# Editing a nanobody against a Pseudomonas acyl carrier protein

Target, an acyl carrier protein from an unclassified Pseudomonas: MDILSVELEIDRQVICVLAATLFVGRRQVEVESRLVEDLYMDSISMVEVVMALNEMFGIELSESGVEEWKTVKDICILVREMSLMR

Starting nanobody: QVQLVESGGGLVQAGGSLRLSCAASGRIDSNSLFGWFRQAPGKEREIVGAIRWRSGTTYYADSVRGRVTISRDYAQNTVYLQMNSLKPEDTAVYYCAARNRSISPSSGVTLREVYWGQGTQVTVSS

Here is the predicted structure of the unmutated complex.
């Protein structure tokens, strides 16, 4: 499996977690979607997303990385980094 | 509908311990997440930690990791925040929040609801 295929699968799984956790339609969750403005993320749902991603990928997302999140793409990048560097 | 009532706050000396309680009234869905937040004077509200109601999986902010423990008691519909080795910078109003799911009795649709308690003051003197 090449690196691009692995990254696309990570992105797909991140999108699934976001849709399930935020109670939004899968169509509404795109790589360019803004977490607050488009997906209505708040502080408790952000915590739930972090917990779900940590469980799904077997990682521990850093608070500094999470603080910088604005879009779904930002989450995907961080999860790829944490998952592929293990 | 869920109501959350915090208790257990008070004045404590640095190095001391307190246990806060968050009593929930109403039905708690097994997938619910309970969170503890705090807000110090002049600061933004910040996460302290969280617990999944059914699994007991916990999350803790870096600022409190190793000093706090979140637990729950099914019989009492209560979530606890045990705080040890308290510091003056832990002084804040502590809030309980819950993200609960319910089914509308009129429509049968799953609803996602967020509830906040009134807060309880914790003061840590030096």
């Amino acid at each position: 499996m090449d690196i691009l295929s692995v990254e696309l699968e990570i992105d797909r799984q991140v999108i699934c977690v976001l849709a399930a956790t935020l109670f939004v339609g899968r169509r509404q969750v795109e790589v360019e979607s803004r977490l607050v403005e488009d997906l209505y993320m708040d502080s408790i749902s952000m915590v739930e997303v972090v917990m779900a991603l940590n469980e799904m990928f077997g990682i521990e997302l850093s608070e500094s990385g999470v603080e910088e999140w604005k879009t779904v793409k930002d989450i995907c990048i961080l999860v790829r980094e944490m998952s592929l560097m293990r | 509908q869920v109501q959350l009532v915090e208790s257990g706050g008070g004045l404590v000396q640095a190095g001391g311990s307190l246990r806060l309680s968050c009593a929930a009234s109403g039905r708690i869905d097994s997938n619910s997440l309970f969170g503890w937040f705090r807000q110090a004077p002049g600061k933004e509200r910040e996460i302290v930690g969280a617990i999944r109601w059914r699994s007991g999986t916990t999350y803790y902010a870096d600022s409190v990791r190793g000093r706090v423990t979140i637990s729950r008691d099914y019989a009492q519909n209560t979530v606890y925040l045990q705080m040890n080795s308290l510091k003056p910078e832990d002084t804040a109003v502590y809030y309980c929040a819950a993200r609960n799911r319910s089914i509308s009795p009129s429509s049968g649709v799953t609803l996602r609801e967020v509830y906040w308690g009134q807060g309880t003051q914790v003061t840590v003197s030096s």

The site spans the target's helical residues T21, S43 to S45, V47, E48, V50 to A52, E55 and E63, plus loop residues F23 and D42. Numbering is sequential along each chain, with no antibody scheme.

All structures and binding outcomes here are computed, and none has been tested by experiment. Each mutant edits the nanobody and is compared with the reference, the best design so far.

## Y59L and R101H

Q: In CDR2, Y59 lies against target V47, V50 and M51, while R101 in CDR3 touches target F23. What do Y59L and R101H do together?

A: Predicted binding is about unchanged, and the reference stays. L59 keeps V50 and M51, and H101 still meets F23. Binder L33 picks up V47, which may compensate.

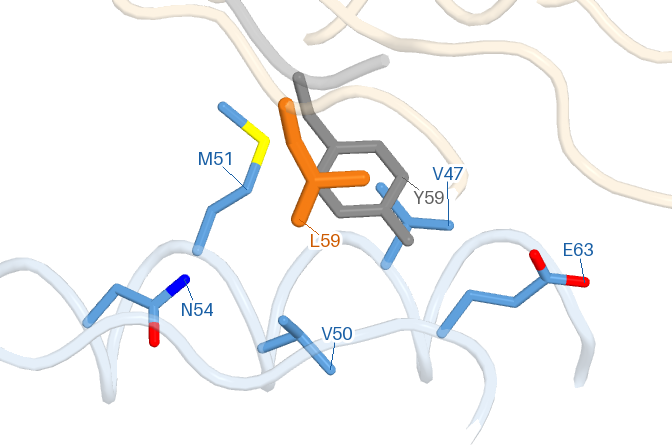
Y59L beside target V47, V50 and M51, with the old side chain gray, the new one orange and target residues blue. Throughout, dashed lines are the polar contacts of just the one model drawn; the text follows the consensus of the predictions, so the two can differ.

## R52K

Q: R52 in CDR2 rests on target M51 and forms a salt bridge with E55. How does R52K fare?

A: It is predicted to be tolerated, without displacing the reference. Lysine, also long and positive, preserves both interactions.

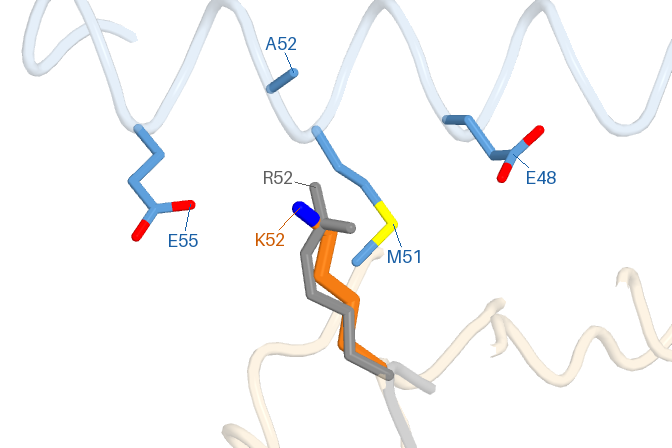
R52K with target E48, M51, A52 and E55.

## Y59Q

Q: What if Y59Q puts a polar side chain where the ring covers target V47, V50 and M51?

A: The mutant ranks lower. Q59 keeps M51 and hydrogen-bonds to target N54, which apparently does not repay the lost contact with the valines.

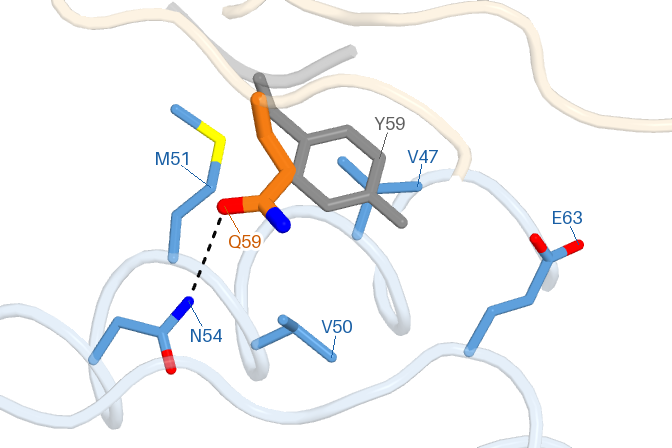
Y59Q near target V47, V50, M51 and N54.

## A50L

Q: A50 in CDR2 only grazes target V47 and M51. What comes of A50L?

A: It is predicted to be severely damaging. No reliable binding arrangement emerges, perhaps because leucine needs more room than is available.

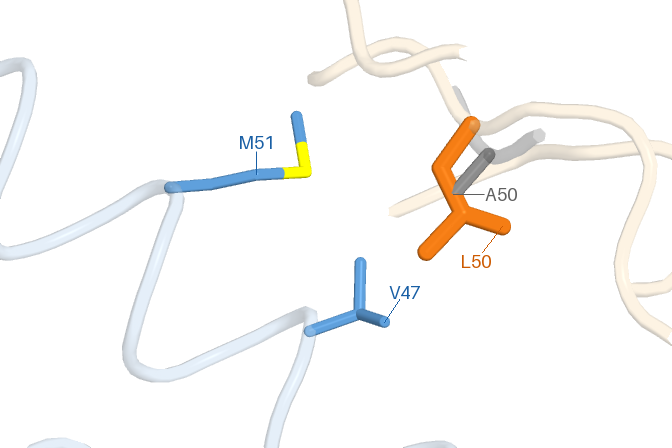
A50L facing target V47 and M51.

## R99K

Q: R99 in CDR3 hydrogen-bonds to the target's T21 backbone, lies against I44 and E48, and pairs with E48's charge. How does R99K compare?

A: It is predicted to strengthen binding and becomes the reference. K99 retains the T21 bond, I44 contact and salt bridge, and adds a hydrogen bond to target S45. Its smaller charged tip may fit this polar spot better.

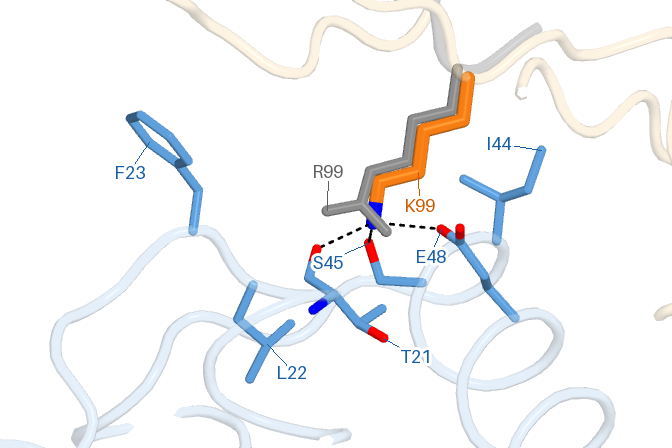
R99K among target T21, I44, S45 and E48.

## R52L and E113V

Q: R52 contacts target M51 and E55, whereas E113 in CDR3 has no lasting partner on the target. What follows from R52L with E113V?

A: The mutant is far less likely to bind, by the model, and has no dependable placement. Losing the charge beside E55 could matter, but the edits are not separated.

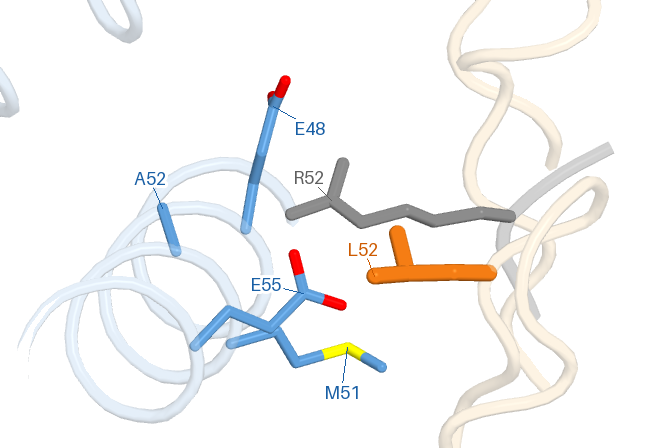
R52L with target M51 and E55.

## R52M and T110G

Q: R52 meets target M51 and E55, and T110 in CDR3 touches target F23. What about R52M with T110G?

A: The pair ranks much lower. M52 keeps M51 but cannot form the salt bridge, G110 leaves F23, and binder K99 loses its bonds to T21 and S45. Either edit could be responsible.

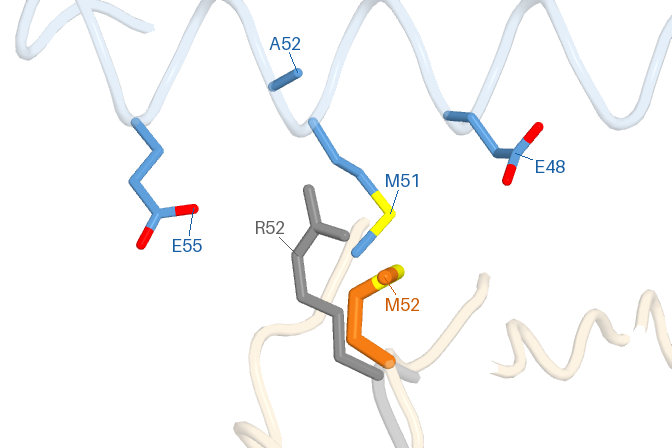
R52M with target M51 and E55.

## L33T

Q: L33 in CDR1 sits against target E48 and M51. What is the effect of L33T?

A: It is predicted to weaken binding. T33 touches I44 and hydrogen-bonds to E48 but leaves M51. Binder K99 shifts to target D42, giving up T21, S45 and its E48 salt bridge, which may outweigh the new bond.

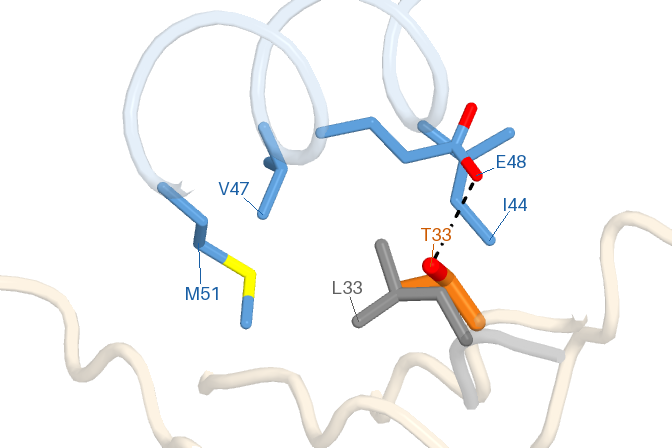
L33T beside target I44, E48 and M51.

## L33I

Q: Does L33I, an isomer swap against target E48 and M51, make a difference?

A: Yes, it ranks lower. I33 keeps both partners, but binder K99 loses its T21 backbone bond. The altered branching may disturb that neighbor.

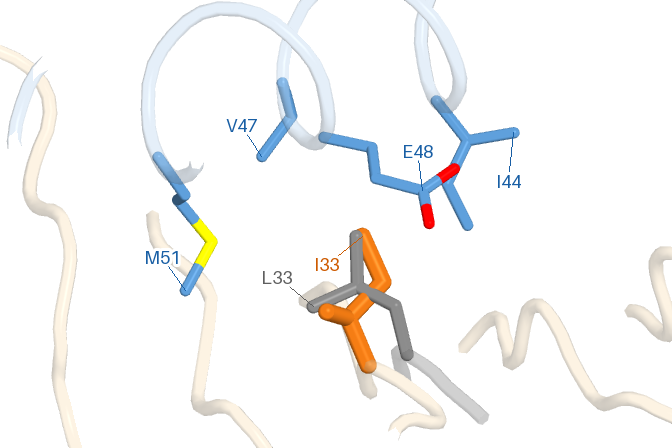
L33I beside target E48 and M51.

## L33N

Q: And L33N, with an amide in place of the leucine touching target E48 and M51?

A: Binding is predicted to weaken sharply, and the model finds no convincing complex. Asparagine may suit the nearby nonpolar surface poorly.

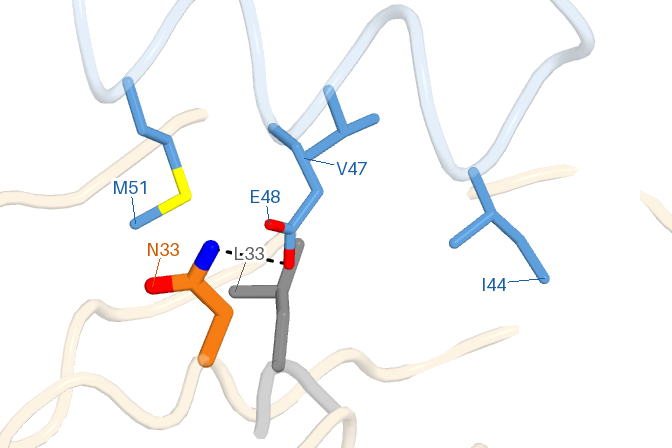
L33N near target I44, V47, E48 and M51.

## L33F and G35T

Q: L33 contacts target E48 and M51, and G35, also in CDR1, just brushes target I44. How do L33F and G35T fare?

A: Together they are predicted to be damaging. F33 extends to I44 and V47 while T35 skims V47, but binder K99 loses its bonds to T21 and S45. Added bulk from either edit may displace it.

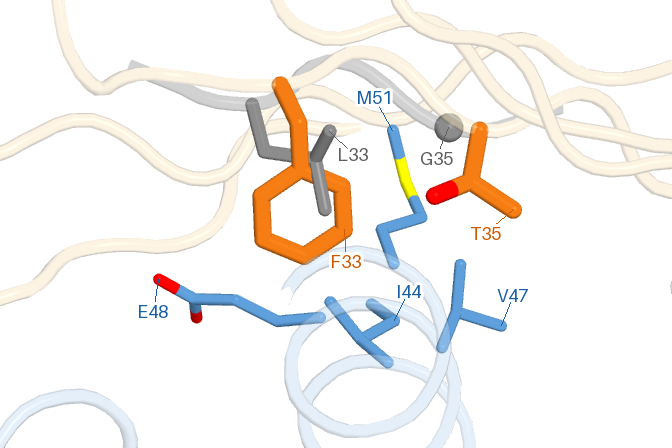
L33F and G35T with target I44, V47, E48 and M51.

## V114T

Q: V114 in CDR3 leans on target I44. What does V114T bring?

A: The edit is predicted to be advantageous and joins R99K in the reference. T114 keeps I44 and hydrogen-bonds to target D42, while binder K99 trades its T21, S45 and E48 bonds for a D42 salt bridge. Threonine's valine-like shape and hydroxyl seem to suit this boundary between nonpolar and acidic surface.

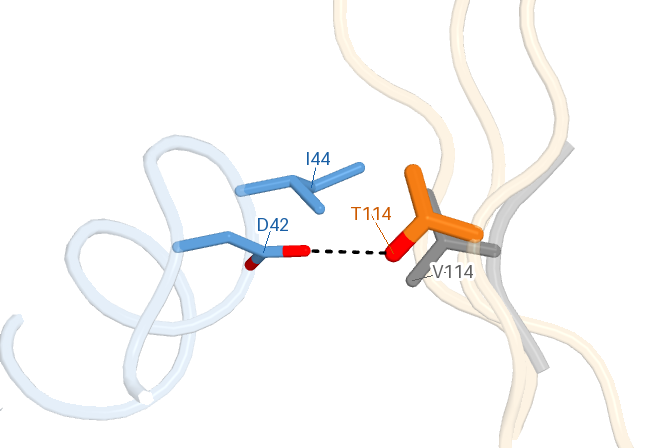
V114T with target D42 and I44.

## Y59V

Q: Y59 now touches target V47 and M51 and hydrogen-bonds to E63. What happens with Y59V?

A: The mutant is less likely to bind, by the model. V59 retains only M51, probably being too short to span the patch.

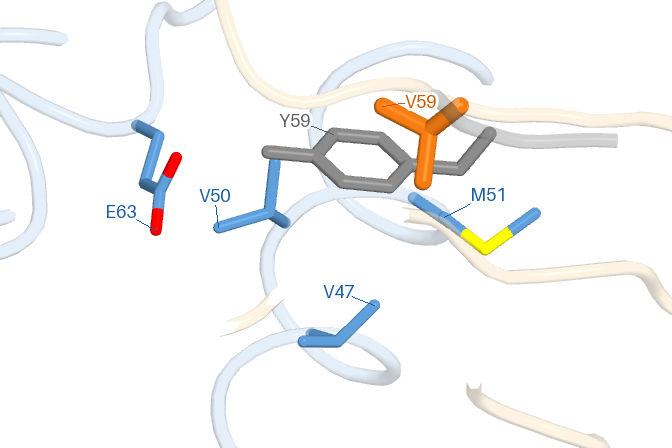
Y59V near target V47, M51 and E63.

## T57W

Q: T57 in CDR2 makes only glancing contact with target M51 and E55. How does T57W rank?

A: It ranks far lower, with no trustworthy binding position. The large indole may not fit there.

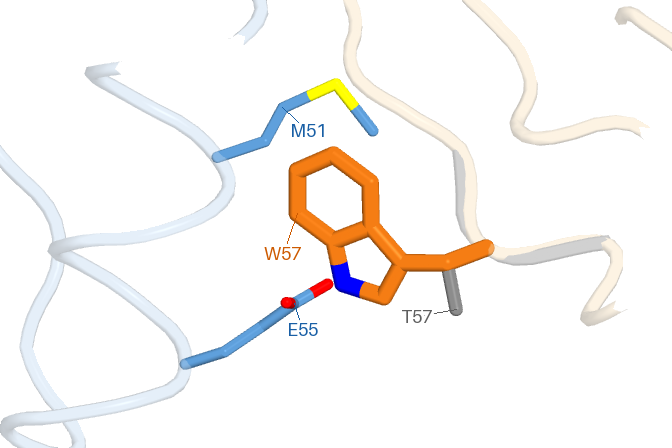
T57W overlaid on the reference's pose, with target M51 and E55.

## G35R and T57I

Q: G35 lightly touches target I44, as T57 does M51 and E55. What do G35R and T57I yield?

A: They are predicted to be highly damaging, and the complex is left uncertain. A bulky charge beside I44 is a plausible cause, though T57I may contribute.

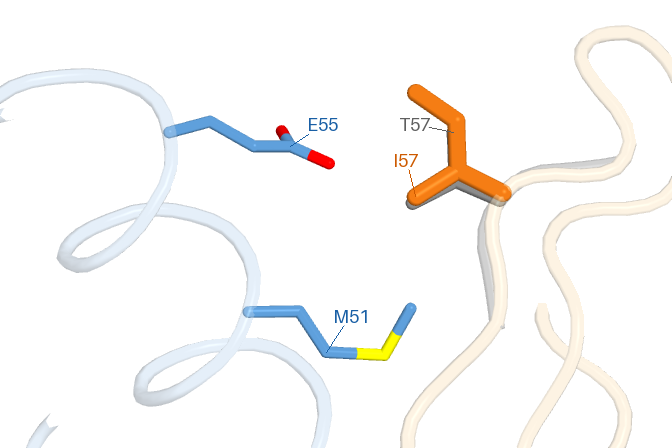
T57I overlaid on the reference's pose, with target M51 and E55.

## G35L

Q: What does G35L do where glycine hardly reaches target I44?

A: It is predicted to weaken binding. L35 gains I44 and V47, but binder L33 loses I44, F37 loses S43, and K99 switches from D42 to E48. Filling this space seems to push neighbors aside.

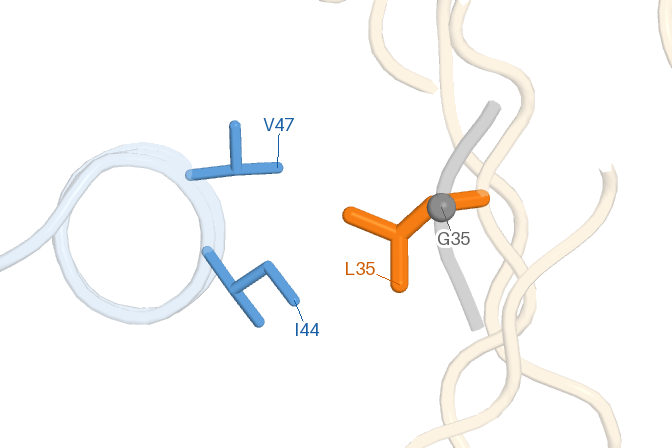
G35L against target I44 and V47.

## E113V and T114I

Q: E113 makes no consistent target contact, while T114 bonds to target D42 and touches I44. What results from E113V with T114I?

A: The mutant ranks much lower. I114 touches both residues without the hydrogen bond, binder K99 loses its D42 salt bridge, and V113 stays clear of the target. Leaving D42 without these partners may hurt, but E113V's share is unknown.

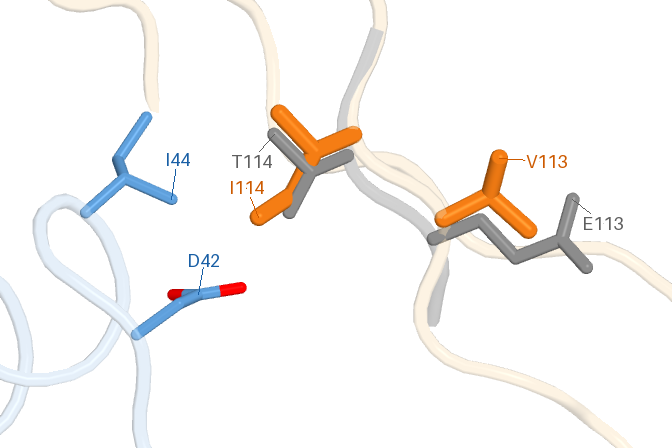
T114I and E113V, with target D42 and I44.

## N31D and L33T

Q: N31 in CDR1 grazes target E48, and L33 now lies against I44, E48 and M51. How do N31D and L33T fare?

A: The pair is predicted to strengthen binding and becomes the reference. D31 remains peripheral, T33 hydrogen-bonds to E48 and keeps I44, and binder T57 takes up M51. L33T ranked lower earlier, but K99 now already pairs with D42, so it may have less to lose. Either the V114T background or N31D could explain the reversal.

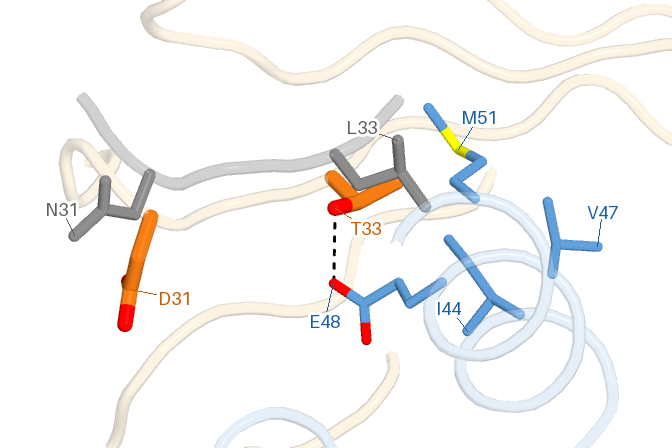
L33T and N31D, with target I44, V47, E48 and M51.

## The final design

The best design carries N31D, L33T, R99K and V114T. It ranks far higher than the start, with a confidently predicted interface.

Final sequence: QVQLVESGGGLVQAGGSLRLSCAASGRIDSDSTFGWFRQAPGKEREIVGAIRWRSGTTYYADSVRGRVTISRDYAQNTVYLQMNSLKPEDTAVYYCAAKNRSISPSSGVTLRETYWGQGTQVTVSS

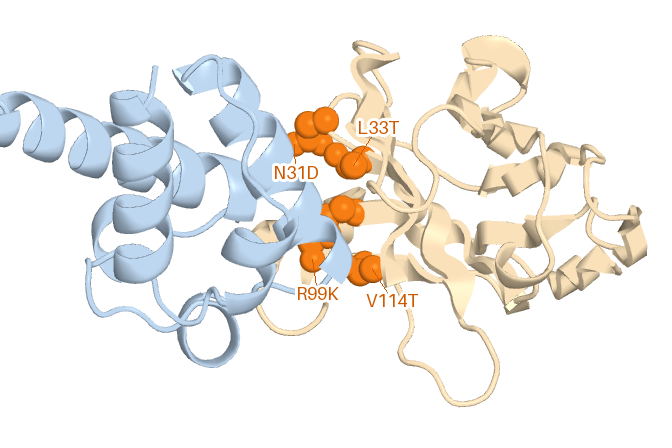
The final complex, with the target pale blue, the nanobody pale orange and the changed side chains as orange spheres.

## What this target wants

The predictions favor covering target I44, V47, V50 and M51 with nonpolar surface, supplied largely by binder F37, I47 and Y59. Position 59 appears to need length and hydrophobicity: leucine is tolerated in a paired edit, while valine and glutamine rank lower. Binder R101, T110 and R112 cover target F23.

For the target's acidic residues, the model favors positive charges and small hydroxyls: binder K99 and T114 at D42, and R112 and T33 at E48. T33 is favored only alongside D31 and T114. Arginine or lysine is the safer choice at 52, although neutral replacements appear only in paired edits and the final model lacks the E55 salt bridge.

The predictions argue against enlarging binder G35 or A50, and against tryptophan at 57 or isoleucine or asparagine at 33. New contacts are best judged together with what neighboring residues lose.